The surface we are looking at is mostly helical, a spread of nonpolar side chains with several lysines and arginines among them. It belongs to a DUF2059 domain-containing protein from Actinomycetes, and a nanobody covers it, mainly with its CDR3 loop.

Here is the target: MTQTLNAILLDPTRRPAVVTDLQTLVDQEVSDSGGVSGAVIKTGYATVKKVKPGIVTSAVDKMLPDFATALEPFYADYRASAGTDFGAYLSARPAEAANALLGVSDSRANGSSSEAIKKVYAKLRPQGQKNVEEALPRLGRLIDQHAKG

And here is the starting binder: EVQLVESGGGLVQAGGSLRLFCAASGFDFDISVMAWLRQAPGKRREWVADIDIDGNTNYADSVKDRFTISRDNAKNTVSLQMNSLKPEDTAIYFCARIPPEGDEDFVFVFLPYIYWGQGTQVTVSS

Co-folded model of the target and the binder:
Amino acid sequence: MTQTLNAILLDPTRRPAVVTDLQTLVDQEVSDSGGVSGAVIKTGYATVKKVKPGIVTSAVDKMLPDFATALEPFYADYRASAGTDFGAYLSARPAEAANALLGVSDSRANGSSSEAIKKVYAKLRPQGQKNVEEALPRLGRLIDQHAKG
Amino acid sequence: EVQLVESGGGLVQAGGSLRLFCAASGFDFDISVMAWLRQAPGKRREWVADIDIDGNTNYADSVKDRFTISRDNAKNTVSLQMNSLKPEDTAIYFCARIPPEGDEDFVFVFLPYIYWGQGTQVTVSS
Repeated sequence: MTQTLNAILLDPTRRPAVVTDLQTLVDQEVSDSGGVSGAVIKTGYATVKKVKPGIVTSAVDKMLPDFATALEPFYADYRASAGTDFGAYLSARPAEAANALLGVSDSRANGSSSEAIKKVYAKLRPQGQKNVEEALPRLGRLIDQHAKG
Repeated sequence: EVQLVESGGGLVQAGGSLRLFCAASGFDFDISVMAWLRQAPGKRREWVADIDIDGNTNYADSVKDRFTISRDNAKNTVSLQMNSLKPEDTAIYFCARIPPEGDEDFVFVFLPYIYWGQGTQVTVSS
């Protein structure tokens, strides 16, 4: 029986560990960020974590169902392809996978009553896509690990 | 290029007042949420106050009723009026852009939006 990402990631006994591992993934991706863009991201991430403890964990947990839904077609095709590395699968189609994940926040921005939020989101969206693309190997590995357990 | 330059810090006696200023450039200031943070020696950086694009303000309990955050969109500045200063207010004060509370849906896209300056030292003598 092939499990869906919903069944794997949102299982009540598994979900707290998934959320913790996703927070660790975000920590690792931020730590690996380089250049001027990486310095900005590291500063912002450190500031957010200090000022609003738990915000990253809360954001991950809130968005996890929608992320699972967005990746479901990719996971289904991956499982049908007899692949063994979901991170490699996602990284072979990075723009497609990243845009699917960002579709969640795109929808939230579209529905926002704040024109300021919409304008800032549009300006940052291209860098956001690149950041998600860079995270795809770790994300796929995380999903594969939880699928085994 | 995004810049936030803090000024107005200095040495002041307990009970005194200071006004900090932050000059912003390189981004759309009048649509940005702005904040003040501070870091005391040996302590973690803490949020002090923020002000959204509509002028709504929030304050940490430790500074409520003593500090007032304000913004001037014509001059691209945010300021912090600090009254009734205490020795425990001694810190480096940083001007920052941060995501508004409750916008968890955007935190990962908005990380590059978060930015803070080099800070200005405030020292309150007893």

Residues are numbered sequentially along each chain, not by an antibody scheme. Every structure and every effect on binding comes from computation, not experiment. We compare each candidate with the parent sequence, meaning the best design so far.

## Candidate 1: L111N

With L111N, predicted binding is about level with the parent sequence, so we keep leucine. This CDR3 leucine rests against the target's I41 and Y45. Asparagine instead touches target L124 and hydrogen-bonds to its backbone and to N131. Polar contacts may offset the lost packing, but the pose changes too, which clouds the comparison.

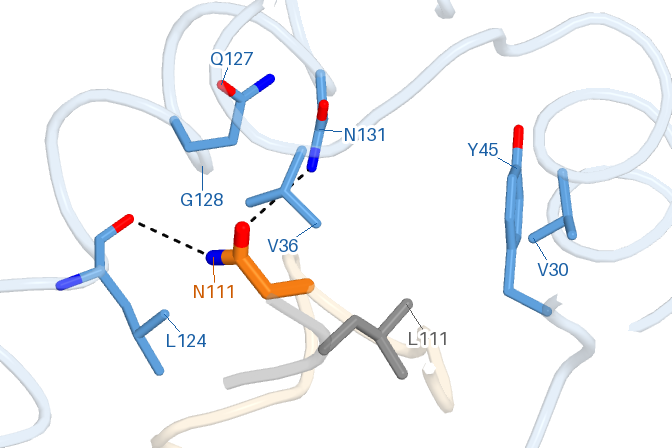
L111N, with the old side chain gray, the new one orange, and target residues including Y45, L124 and N131 blue. These views use one predicted model apiece and draw its polar contacts as dashes; a bond that most other predictions lack is treated as absent in the text.

## Candidate 2: I31L

For I31L, the predicted outcome is a gain of affinity, and we carry it forward. Isoleucine in CDR1 touches only the target's K119, while leucine also reaches A116, perhaps because it branches farther from the backbone. Elsewhere, binder D103 gains a salt bridge to target K62, and binder P112 leaves target I41.

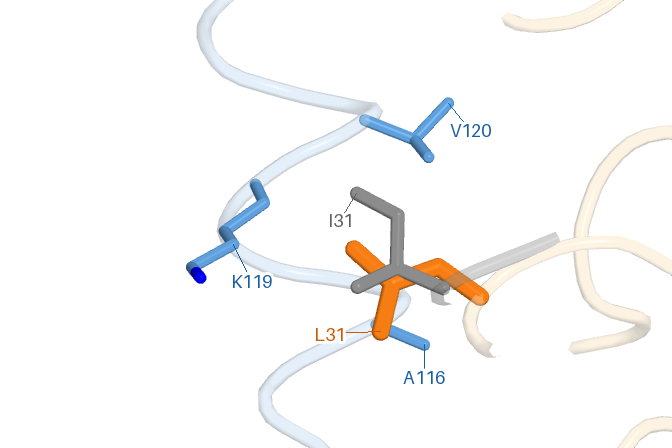
I31L beside target A116, K119 and V120.

## Candidate 3: Y113Q

Under Y113Q, modelled binding is far worse. The CDR3 tyrosine lies against the target's V120 and L124, and with glutamine the binder cannot be placed reliably. A smaller, polar amide is plausibly a poor cover for those nonpolar residues.

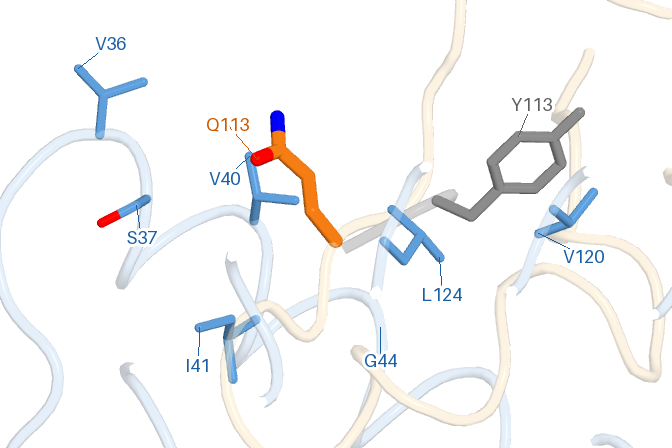
Y113Q overlaid on the parent's pose, near target I41, V120 and L124.

## Candidate 4: V109I

V109I is predicted to enhance affinity, and it joins the parent sequence. In CDR3, valine meets the target's Y121 and L124, whereas isoleucine meets only Y121. The salt bridge from binder D103 to target K62 also disappears. Extra nonpolar bulk may help, but these contacts do not explain the gain.

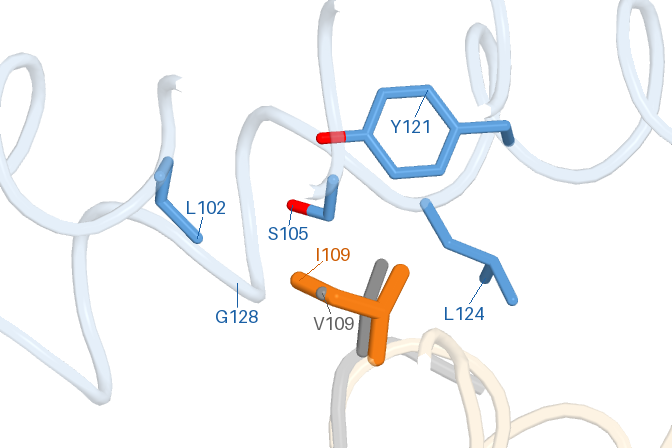
V109I among target Y121, L124 and G128.

## Candidate 5: P100A

In the model, P100A makes the binder far less sticky. This CDR3 proline nestles against the target's A116, I117 and V120, and the alanine variant finds no dependable pose. Proline both supplies nonpolar surface and restricts the backbone, so either role could be missed.

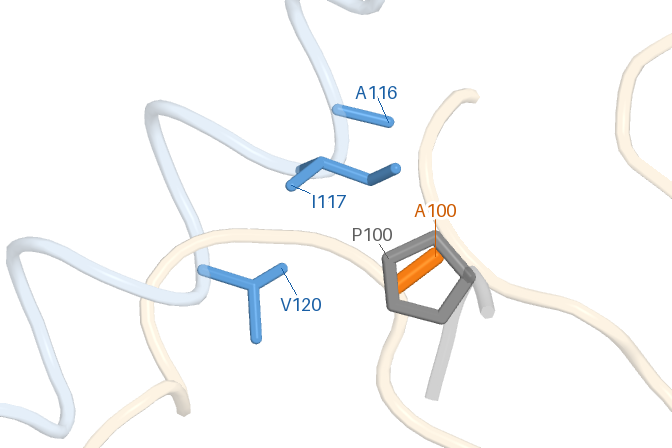
P100A overlaid on the parent's pose, with target A116, I117 and V120.

## Candidate 6: G102L

G102L is a computed gain for binding, so we keep it. Glycine in CDR3 offers only a backbone hydrogen bond to the target's K52. Leucine preserves that bond and adds a side chain against target V48. The benefit probably comes from covering nonpolar surface without giving up the polar contact.

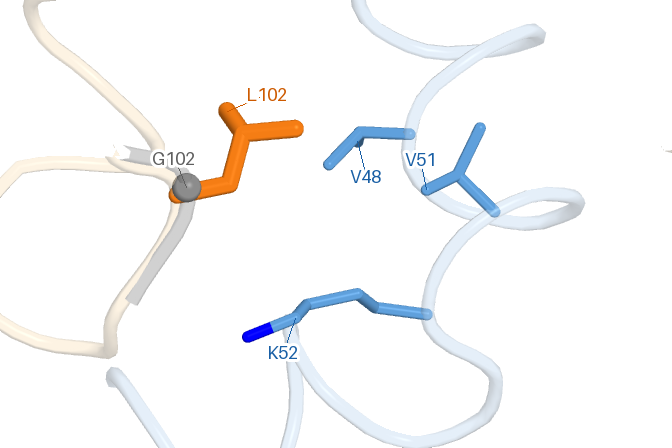
G102L next to target V48, V51 and K52.

## Candidate 7: F106Q

F106Q marks a large predicted regression from the parent sequence. The CDR3 phenylalanine spans the target's R108, A109, I117 and Y121, and glutamine retains only R108. Binder L31, P100 and E104 lose contacts too, suggesting that the ring helps seat the wider interface.

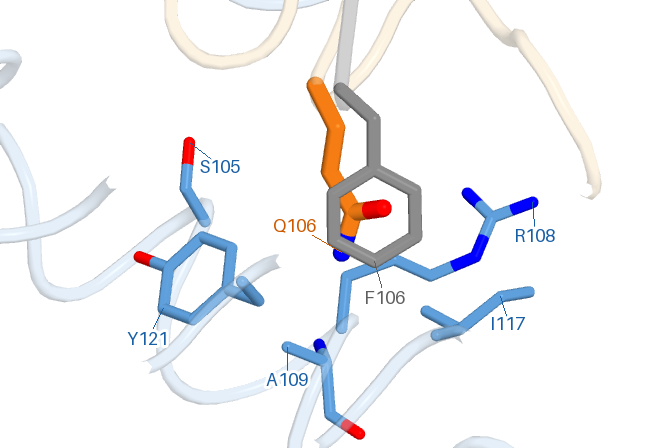
F106Q amid target R108, A109, I117 and Y121.

## Candidate 8: L102W

For L102W, the prediction is a loss of affinity. Tryptophan still reaches the target's V48 and leans on K52, but leucine's backbone hydrogen bond to K52 is gone. The bulky ring may nudge the loop out of bonding position.

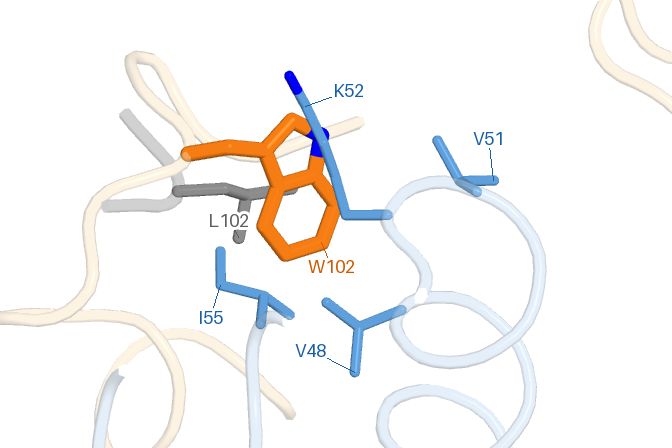
L102W with target V48, V51, K52 and I55.

## Candidate 9: P100L

Under P100L, computed binding is much worse. No trustworthy pose emerges to replace proline's fit against target A116, I117 and V120. Leucine has ample nonpolar surface, so together with alanine it points to proline's shape or rigidity as the important feature.

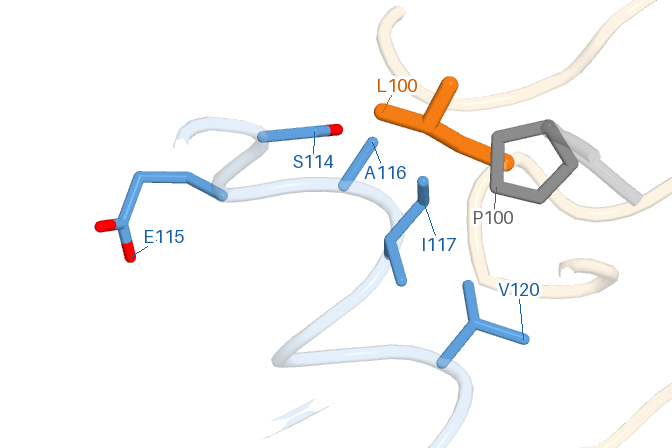
P100L superimposed on the parent's pose, near target A116, I117 and V120.

## Candidate 10: Y113M

Y113M is expected to diminish affinity sharply. Of tyrosine's partners, methionine keeps target V120 but loses L124. Binder L31 and P100 also part from target A116, while binder V33, W47 and D50 pick up contacts around target K50 and V51. Without the ring, the nanobody appears to settle differently.

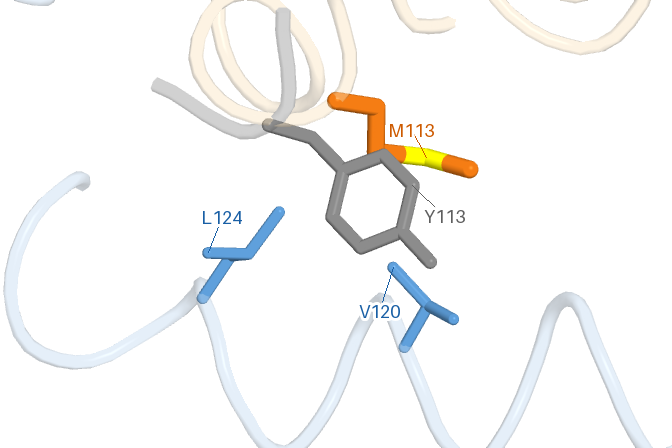
Y113M beside target V120 and L124.

## Candidate 11: I109P

I109P leaves the modelled binder far less sticky. In the current parent sequence, isoleucine reaches the target's Y121, R125 and G128, while proline touches only Y121. Binder E104, F106 and L111 shed contacts as well. Proline's constrained backbone may distort this stretch of CDR3.

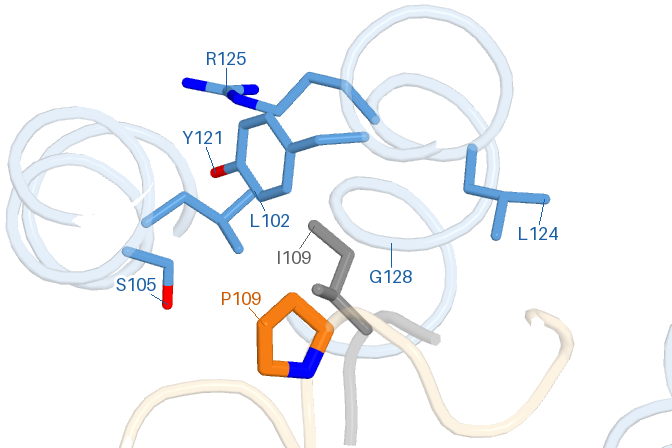
I109P near target Y121, R125 and G128.

## Candidate 12: Y113K

Y113K is a heavy predicted loss for binding. The pose is too uncertain for us to read new contacts, but lysine would bring a charge to where tyrosine covers target V120 and L124. Like glutamine and methionine, it lacks the broad, flat ring that seems to suit this patch.

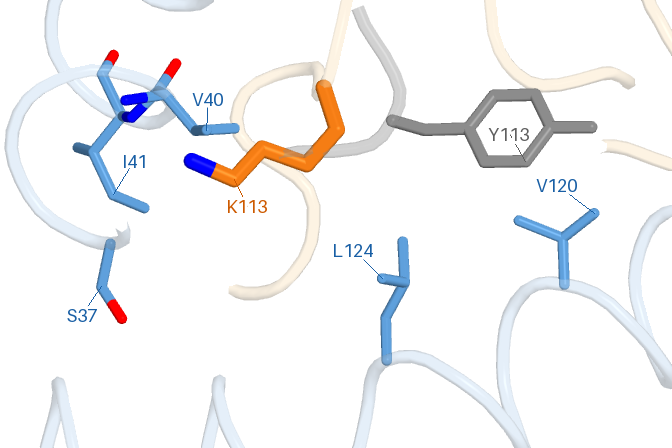
Y113K overlaid on the parent's pose, with target I41, V120 and L124.

## Candidate 13: P100N

With P100N, predicted binding falls far below the parent sequence. Asparagine makes no lasting contact where proline meets target A116, I117 and V120. Binder L31 also lets go of target A116 and K119, and new contacts from binder W47 and I114 do not compensate. Again, proline may be holding the loop in shape.

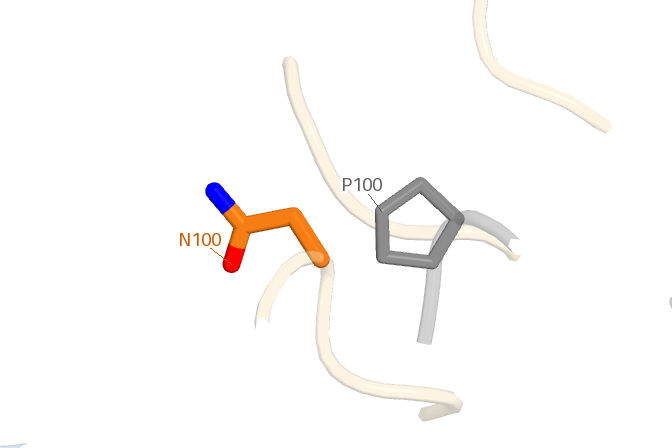
P100N, with the parent binder laid onto the new pose and no target residue near enough to draw.

## Candidate 14: F110R

For F110R, the computed outcome is a large loss of affinity. This CDR3 phenylalanine sits against the target's V120, Y121 and L124, and the arginine variant has no reliable placement. Burying a charge on so hydrophobic a surface is probably costly.

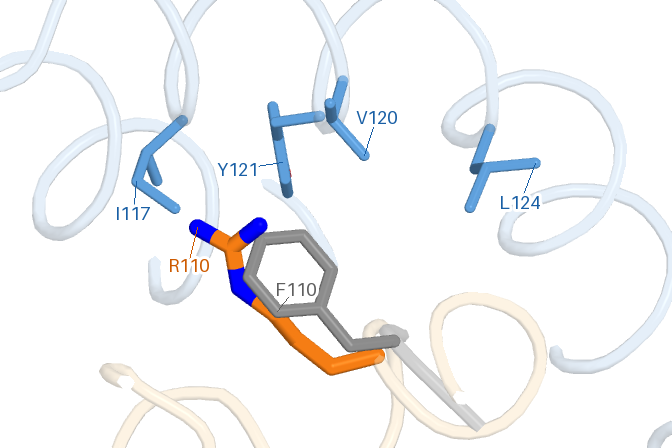
F110R facing target I117, V120, Y121 and L124.

## Candidate 15: I114N

Under I114N, predicted binding is far worse. Yet both side chains, late in CDR3, touch the target's G44 and T47, and binder L102 even gains target V51. The contacts alone do not account for this result, although stripping water from a polar amide could carry a penalty.

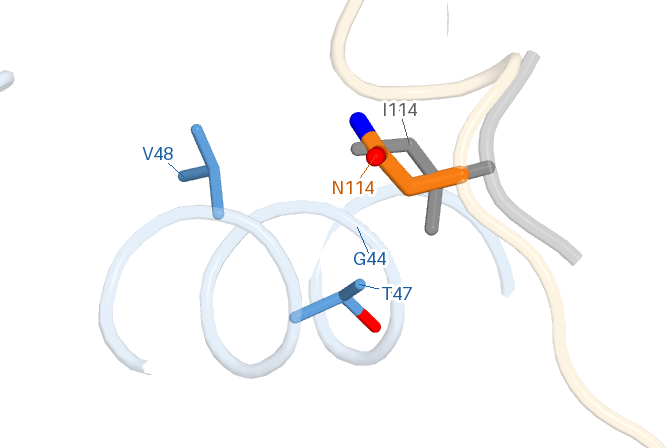
I114N against target G44, T47 and V48.

## Candidate 16: L102S

L102S is predicted to weaken affinity greatly. Serine touches the target's K52 but has neither leucine's backbone hydrogen bond to it nor its contact with V48, and binder P100 loses target I117. Tryptophan does retain target V48, which may be why it costs less.

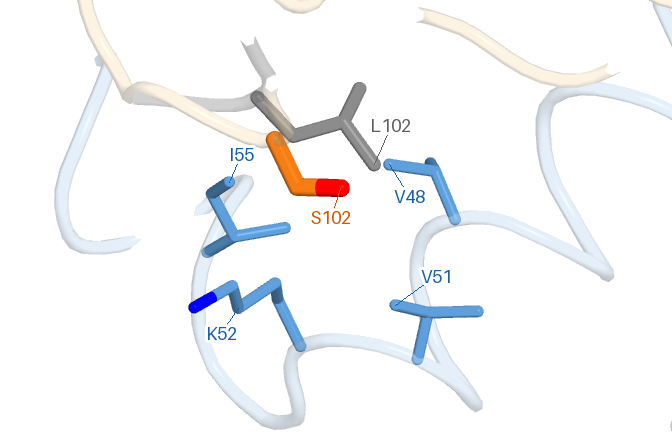
L102S alongside target V48, V51, K52 and I55.

## The resulting design

The best design carries I31L/G102L/V109I. Its predicted binding is far better than that of the start, with moderate confidence in the modelled interface.

Here is its sequence: EVQLVESGGGLVQAGGSLRLFCAASGFDFDLSVMAWLRQAPGKRREWVADIDIDGNTNYADSVKDRFTISRDNAKNTVSLQMNSLKPEDTAIYFCARIPPELDEDFVFIFLPYIYWGQGTQVTVSS

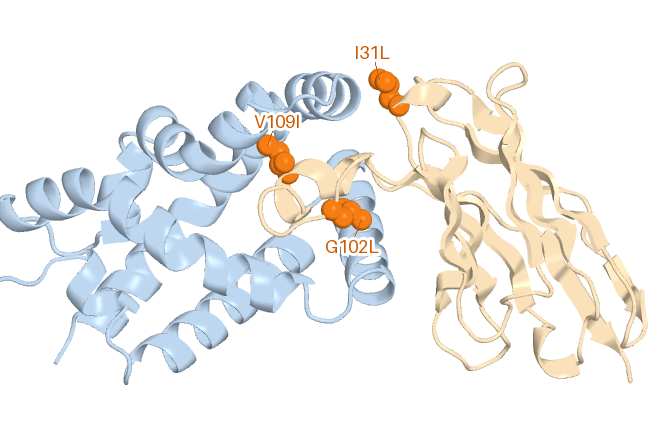
The whole complex, with the target pale blue, the binder pale orange and the I31L/G102L/V109I side chains as orange spheres.

So what does this target want from a binder? The predictions favor a largely hydrophobic CDR3 spread across its helices. That means aromatic rings at binder positions 106, 110 and 113, covering target I117, V120, Y121 and L124, with the binder's P100 alongside. They favor leucine at binder positions 31 and 102, the latter touching target V48 while its backbone bonds to K52, and isoleucine at 109 and 114. Binder F108 fills a nonpolar patch and binder D105 pairs with target K62 and R108, though no mutation tests either.

The predictions argue against replacing those rings with flexible or charged side chains, removing proline from 100 or introducing it at 109, and putting serine or tryptophan at 102. Of the polar substitutions tried, only asparagine at binder position 111 is tolerated, and it comes with new hydrogen bonds and a different pose.